Side-chain changes in an antibody Fv modelled against a Brevibacillus sigma factor

The target is a sigma factor from Brevibacillus, possibly a single domain of it, with the sequence: MKGCERLGKVGLEDVYQLHVNDIYRYLFRLTRDERLAEDLTQETFCRAFSSLDDYRGEKVRPWLFKVAYHAFVDGKRCGSCGGRKASDEQG

The starting Fv, numbered sequentially along each chain, is: VH: QVQLVQSGAEVKKPGASVKVSCKASGYTSRLRHRHWVRQAPGQGLEWMGWISGFFPFTNYTQMFQGRVTMTRDTSISTAYMEVSRLRSDDTAVYYCARTRGFTLRENAMDVWGKGTTVTVSS VL: QSALTQPPSASGSPGQSVTISCTGTSSDVGDYNEVSWYQQHPGKAPKLMIYEVSKRPSGVPDRFSGSKSGNTASLTVSGLQAEDEADYYCSSLTSNNNWVFGGGTKLTVL

All structures and binding effects described here are computed predictions, not measurements.

The first variant carries VH F102W, in CDR-H3, where the phenylalanine rests against target V20, Y24 and E38. The calculation strongly disfavors it. No reliable binding mode emerges, perhaps because the larger indole does not fit the space the phenyl ring occupies. The starting Fv remains the working design.

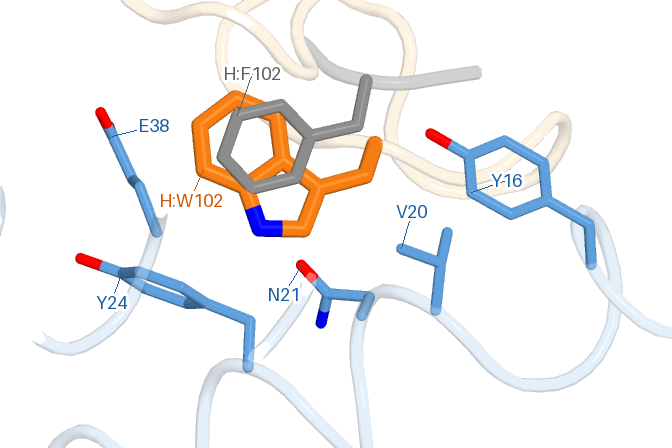
VH F102W near target Y16, V20, N21, Y24 and E38, with the old side chain gray, the new one orange and target residues blue. These views use one predicted model apiece and draw its polar contacts as dashes; the discussion ignores those that don't recur across predictions.

VH S52L replaces a CDR-H2 serine that has no consistent contact with the target. Predicted affinity is higher, and this becomes the working design. The leucine lies against target Y16, plausibly covering an aromatic surface that serine cannot reach. The Fv also repositions: VH F54 takes over from VH F55 at Y16, VH L31 reaches target E38, and VH H33 hydrogen-bonds to target E13, while the salt bridge from VH R32 to E38 is lost.

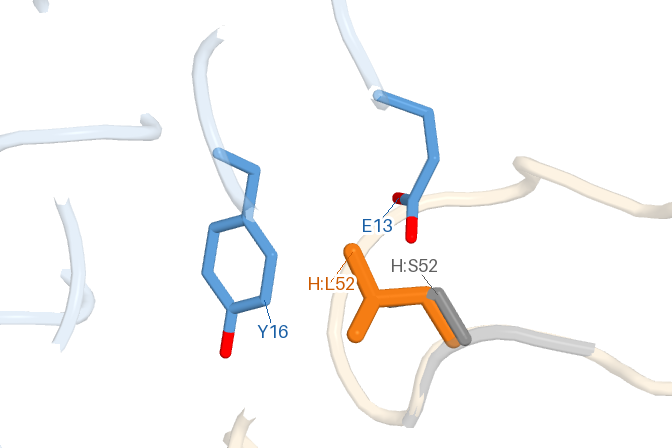
VH S52L with target E13 and Y16, the earlier binder superposed on the new pose.

VH Y27L/F54L exchanges two aromatic residues for leucine. The CDR-H1 tyrosine contacts target R35 and hydrogen-bonds to target E38, while the CDR-H2 phenylalanine spans target Y16, Q42, F45, C46 and F49. The modelled interface deteriorates sharply, leaving no trustworthy pose, and the pair is discarded. Losing a hydroxyl and two rings may remove too much at once, although this variant alone cannot apportion the cost.

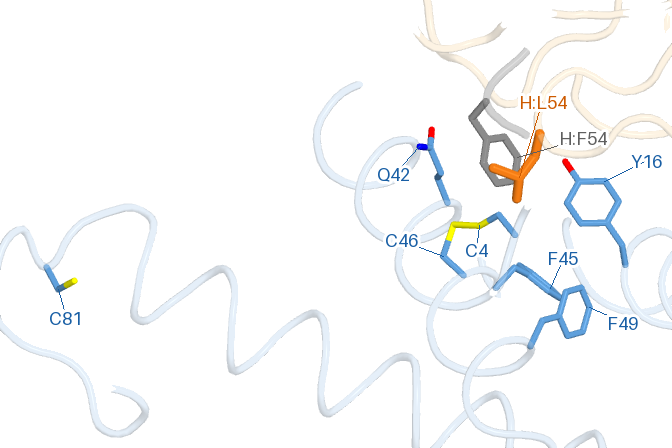
VH F54L, one of the paired changes, with target Y16, Q42, F45, C46 and F49.

In CDR-H1, VH T28V/S29A alters a threonine with no lasting target contact and a serine that only grazes target E38. The pair is disfavored by the calculation and is not kept. The valine brushes E38 and the alanine makes no regular contact. VH R32 recovers its salt bridge, but VH H33 loses its bond to target E13. Hydroxyl groups may suit the surroundings of a carboxylate better than hydrocarbon does.

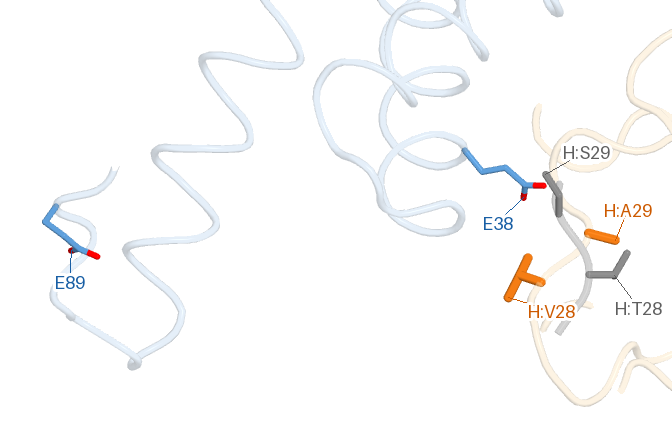
VH T28V/S29A with target E38 and E89.

VH F54L is next made alone, removing the ring that covers target Y16, Q42, F45, C46 and F49. Predicted affinity is lower, so the working design stands. The leucine keeps Y16, Q42 and C46 but no longer reaches F45 or F49, and the hydrogen bonds from VH L31 to Y16 and VH H33 to target E13 disappear. In this setting it seems to cover the patch less well. The milder penalty also implicates VH Y27L in the earlier double change.

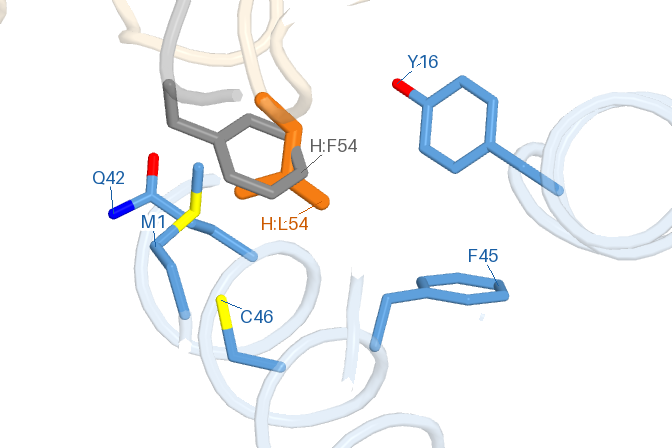
VH F54L with target Y16, Q42, F45 and C46, the earlier binder superposed on the new pose.

VH F102V puts a short, branched side chain in place of the ring that meets target V20, Y24 and E38. The result is a much poorer modelled interface, with no dependable pose, and the change is dropped. Valine is hydrophobic but probably too short to span these residues.

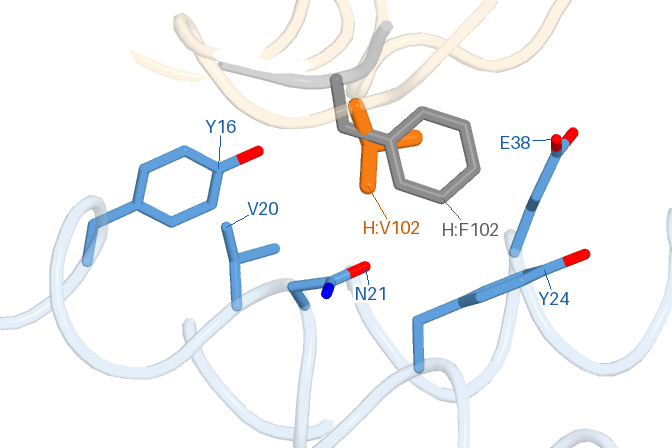
VH F102V with target Y16, V20, N21, Y24 and E38.

VH F54L/F55K changes both the ring on the patch around target Y16 and F45 and its neighbor, which touches only target F49. The calculation favors this pair, which joins the working design. In a shifted pose, the leucine contacts Y16, F45 and F49, and the lysine also lies against F49. CDR-H1 gains hydrogen bonds from VH Y27 to target D39, VH S29 to target E38 and VH R30 to target Q42, the last involving backbone, while VH H33 releases target E13. Since VH F54L alone is disfavored, the flexible lysine apparently permits a seating in which leucine fits.

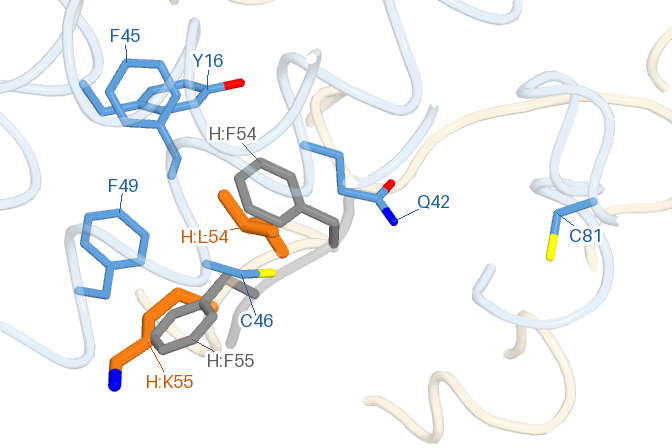
VH F54L/F55K with target Y16, Q42, F45, C46 and F49.

In VH Y27L/F102M, the outgoing tyrosine contacts target R35, E38 and D39, hydrogen-bonding to the last. The outgoing phenylalanine sits on target V20, Y24 and E38 and has a backbone hydrogen bond to target Y16. Predicted affinity is far lower, and neither change is retained. The Fv cannot be placed with confidence. Leucine offers no polar group to the charged patch and methionine lacks a rigid ring, so either could be responsible.

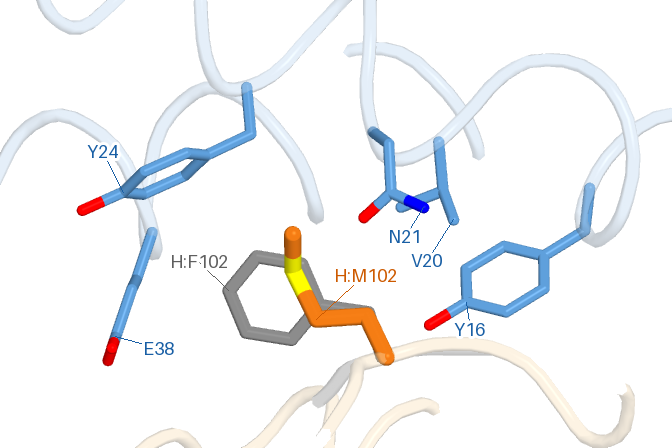
VH F102M, one of the paired changes, with target Y16, V20, N21, Y24 and E38.

VH Y27R/R30Y swaps two CDR-H1 residues, the tyrosine bonded to target D39 and an arginine that lies on target Q42 and shares a backbone hydrogen bond with it. The modelled interface improves, and both changes are carried forward. The new tyrosine preserves the Q42 interactions and extends to target C46. The new arginine contacts target R35, bringing like charges together, though the nearby acidic residues may compensate. These contacts explain the gain only weakly, and neither change can be credited separately.

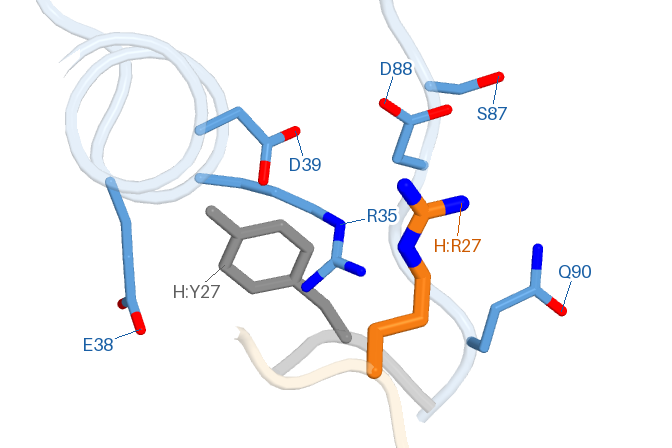
VH Y27R, one of the paired changes, with target R35, E38 and D39.

VH F102W is now made in this updated background, where the phenylalanine still contacts target V20, Y24 and E38 and bonds through backbone to target Y16. It is heavily disfavored by the calculation and set aside. Tryptophan keeps the same partners, but the Fv moves, and VH S29 and VH L31 no longer press against E38. The extra bulk appears to be accommodated at the expense of CDR-H1.

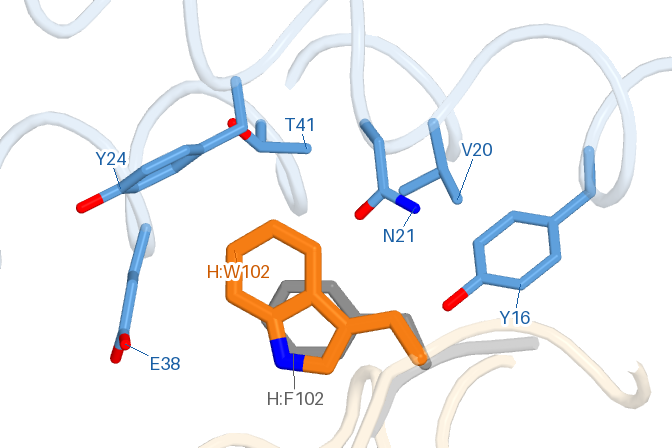
VH F102W with target Y16, V20, N21, Y24, E38 and T41.

VH L54F restores the original ring where leucine touches target Y16, F45 and F49. Predicted affinity falls, and leucine stays. The pose changes, with phenylalanine picking up target Q42 and C46 but leaving Y16. The preference at this position has thus reversed, which suggests that it depends on the surrounding residues, probably including VH K55.

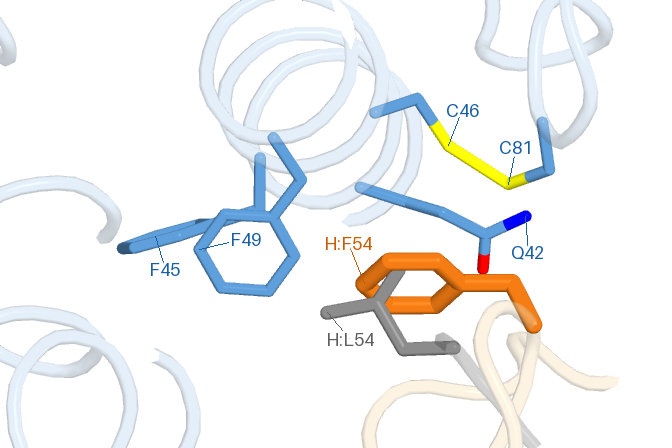
VH L54F with target Q42, F45, C46 and F49, the earlier binder superposed on the new pose.

VH L104A/E106Q alters a CDR-H3 leucine that has both side-chain contact and a backbone hydrogen bond with target Q17, and a glutamate bonded to target N21. The modelled interface deteriorates, so the working design is unchanged. Both hydrogen bonds survive and VH H33 adds one to Q17, but alanine gives up the packing there, and VH W50 leaves target E13. Reduced surface contact is a plausible cause, although the lost charge may also matter.

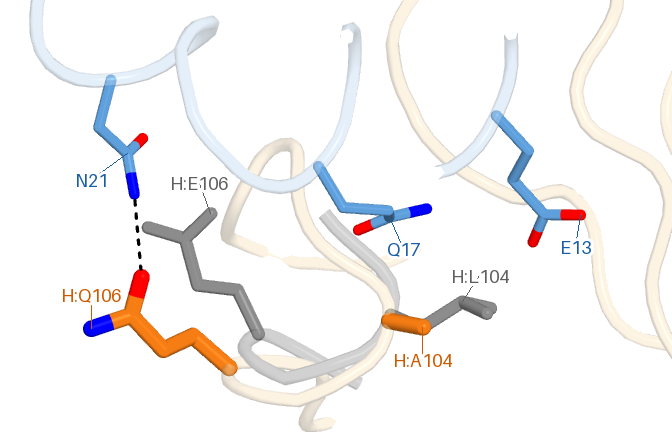
VH L104A/E106Q with target E13, Q17 and N21.

VH F102R introduces a positive charge in place of the ring on target V20, Y24 and E38. The calculation disfavors it, and phenylalanine is retained. Arginine keeps V20, Y24 and the backbone bond to target Y16, and adds a hydrogen bond to target N21 and a salt bridge with E38. The contacts alone do not account for the loss; possibly the new polar interactions fail to repay the desolvation of a charge at a partly hydrophobic site.

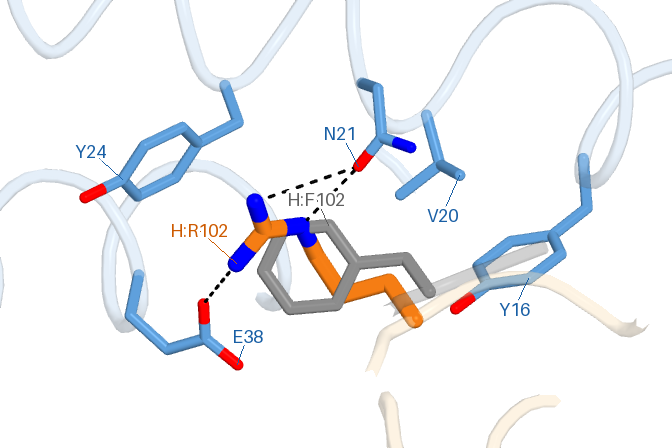
VH F102R with target Y16, V20, N21, Y24 and E38.

VH R32L replaces a CDR-H1 arginine that, in the working design, again forms a salt bridge with target E38. Predicted affinity drops steeply, and the variant is abandoned. No convincing complex is obtained. Leucine cannot pair with the carboxylate, a likely cause, although an earlier working design lacks this bridge and the arginine may also help shape the loop.

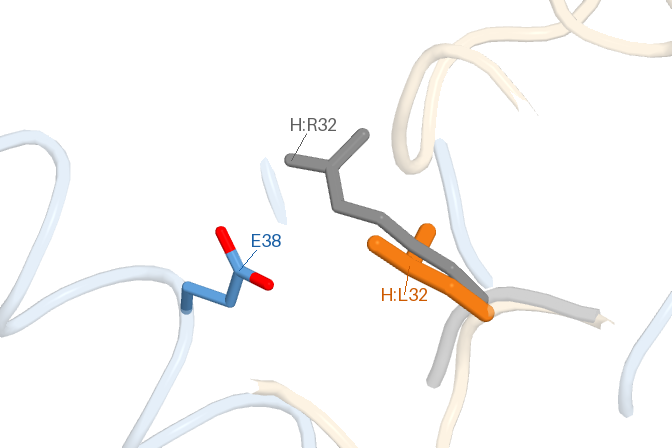
VH R32L with target E38, the variant superposed on the earlier design's pose.

VH S29T adds a methyl group to a serine that touches and hydrogen-bonds to target E38. This change is favored by the calculation and enters the working design. Threonine maintains both interactions and also reaches target Q42, so the benefit probably comes from extra packing without sacrifice of the hydroxyl.

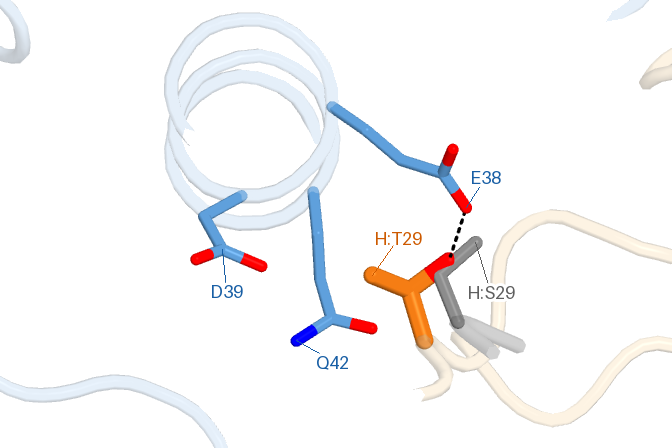
VH S29T with target E38, D39 and Q42.

VH T29S/L104P removes that methyl from beside target E38 and Q42 and replaces the leucine that contacts target Q17 and shares a backbone hydrogen bond with it. The modelled interface deteriorates severely, with no credible pose, and the pair is rejected. Serine is tolerated in earlier designs, so suspicion falls on proline, which lacks an amide hydrogen and could distort CDR-H3.

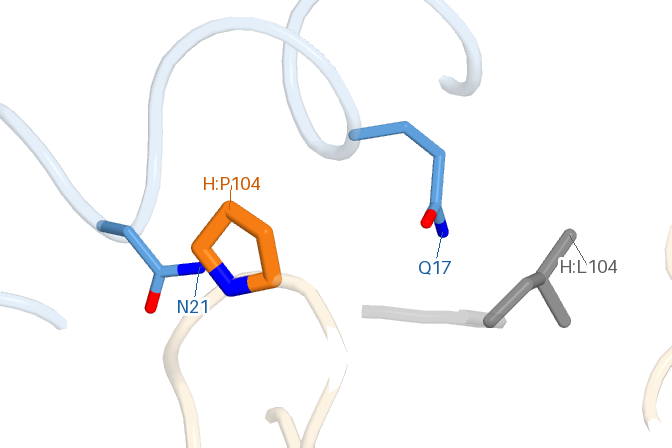
VH L104P, one of the paired changes, with target Q17 and N21, the variant superposed on the earlier design's pose.

VH Y30S/T103H changes the tyrosine lying on target Q42 and a CDR-H3 threonine lying on target Q17. Predicted affinity is much lower, and both original residues stay. Serine keeps the backbone bond to Q42 but loses the packing, while histidine remains on Q17 and bonds to its backbone. The missing ring or the bulkier imidazole could be at fault, but the contacts do not explain so large a decline.

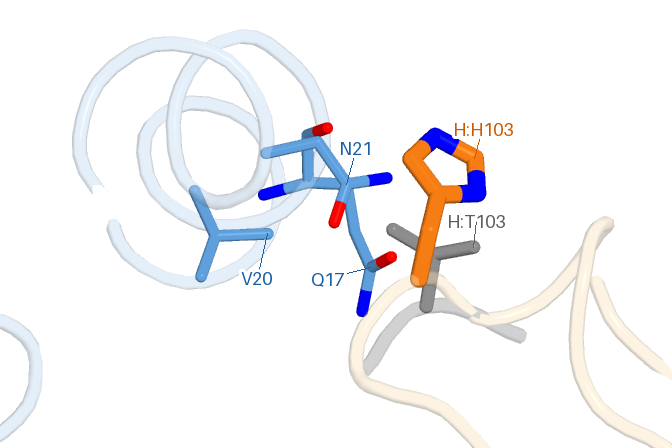
VH T103H, one of the paired changes, with target Q17, V20 and N21.

VH F57Y adds a hydroxyl to a CDR-H2 ring that contacts target L12, E13 and F49. The variant is disfavored by the calculation and is not adopted. The Fv shifts and tyrosine loses F49, which VH L54 and VH K55 now touch, while the backbone bond between VH F102 and target Y16 breaks. The hydroxyl may be poorly suited to this largely nonpolar corner.

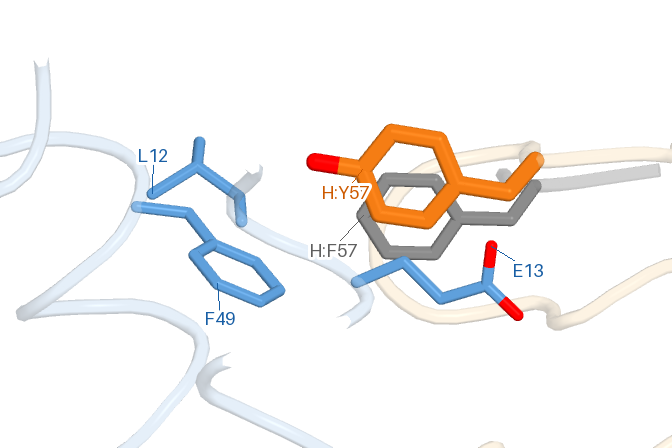
VH F57Y with target L12, E13 and F49.

The best design overall is therefore the working design, VH Y27R/S29T/R30Y/S52L/F54L/F55K with VL unchanged. Its predicted affinity is far higher than that of the starting Fv, and its interface is modelled with confidence. Its sequence is: VH: QVQLVQSGAEVKKPGASVKVSCKASGRTTYLRHRHWVRQAPGQGLEWMGWILGLKPFTNYTQMFQGRVTMTRDTSISTAYMEVSRLRSDDTAVYYCARTRGFTLRENAMDVWGKGTTVTVSS VL: QSALTQPPSASGSPGQSVTISCTGTSSDVGDYNEVSWYQQHPGKAPKLMIYEVSKRPSGVPDRFSGSKSGNTASLTVSGLQAEDEADYYCSSLTSNNNWVFGGGTKLTVL

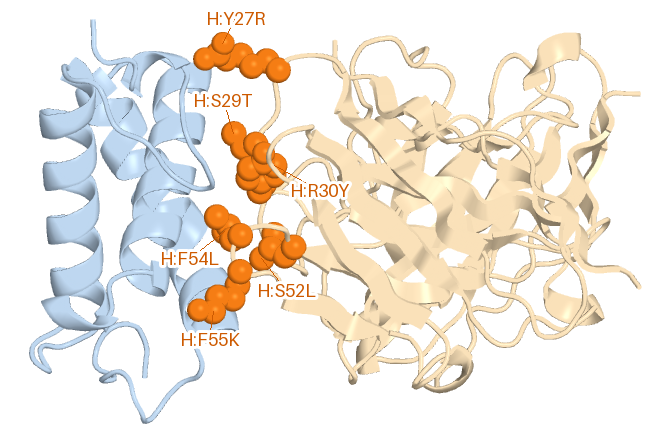
The whole final complex, with the target pale blue, the binder pale orange and side chains that differ from the start as orange spheres.

The predictions favor a binder that meets the target's helices with all three VH loops. On the hydrophobic side, they prefer phenylalanine at VH 102 against target V20 and Y24, leucine at VH 52 against target Y16, and phenylalanine at VH 57 against target L12 and F49. VH L31 also covers Y16, though it is never varied. Leucine at VH 54, facing Y16 and target F45, is preferred in designs that have lysine at VH 55.

Around the acidic target residues, the favored side chains are polar or positive: threonine at VH 29 and arginine at VH 32 for E38, and arginine at VH 27, which in the final model forms a salt bridge with D39 despite lying near target R35. That arginine is supported only together with tyrosine at VH 30, on target Q42. Along target Q17 and N21, the predictions favor keeping VH T103, L104 and E106.

The calculations argue against tryptophan, valine or arginine at VH 102, leucine at VH 32, tyrosine at VH 57 and, less directly, leucine at VH 27 and proline at VH 104. On this surface, an added hydrogen bond or salt bridge does not by itself raise predicted affinity, and close packing that preserves the existing polar contacts is generally the better guide.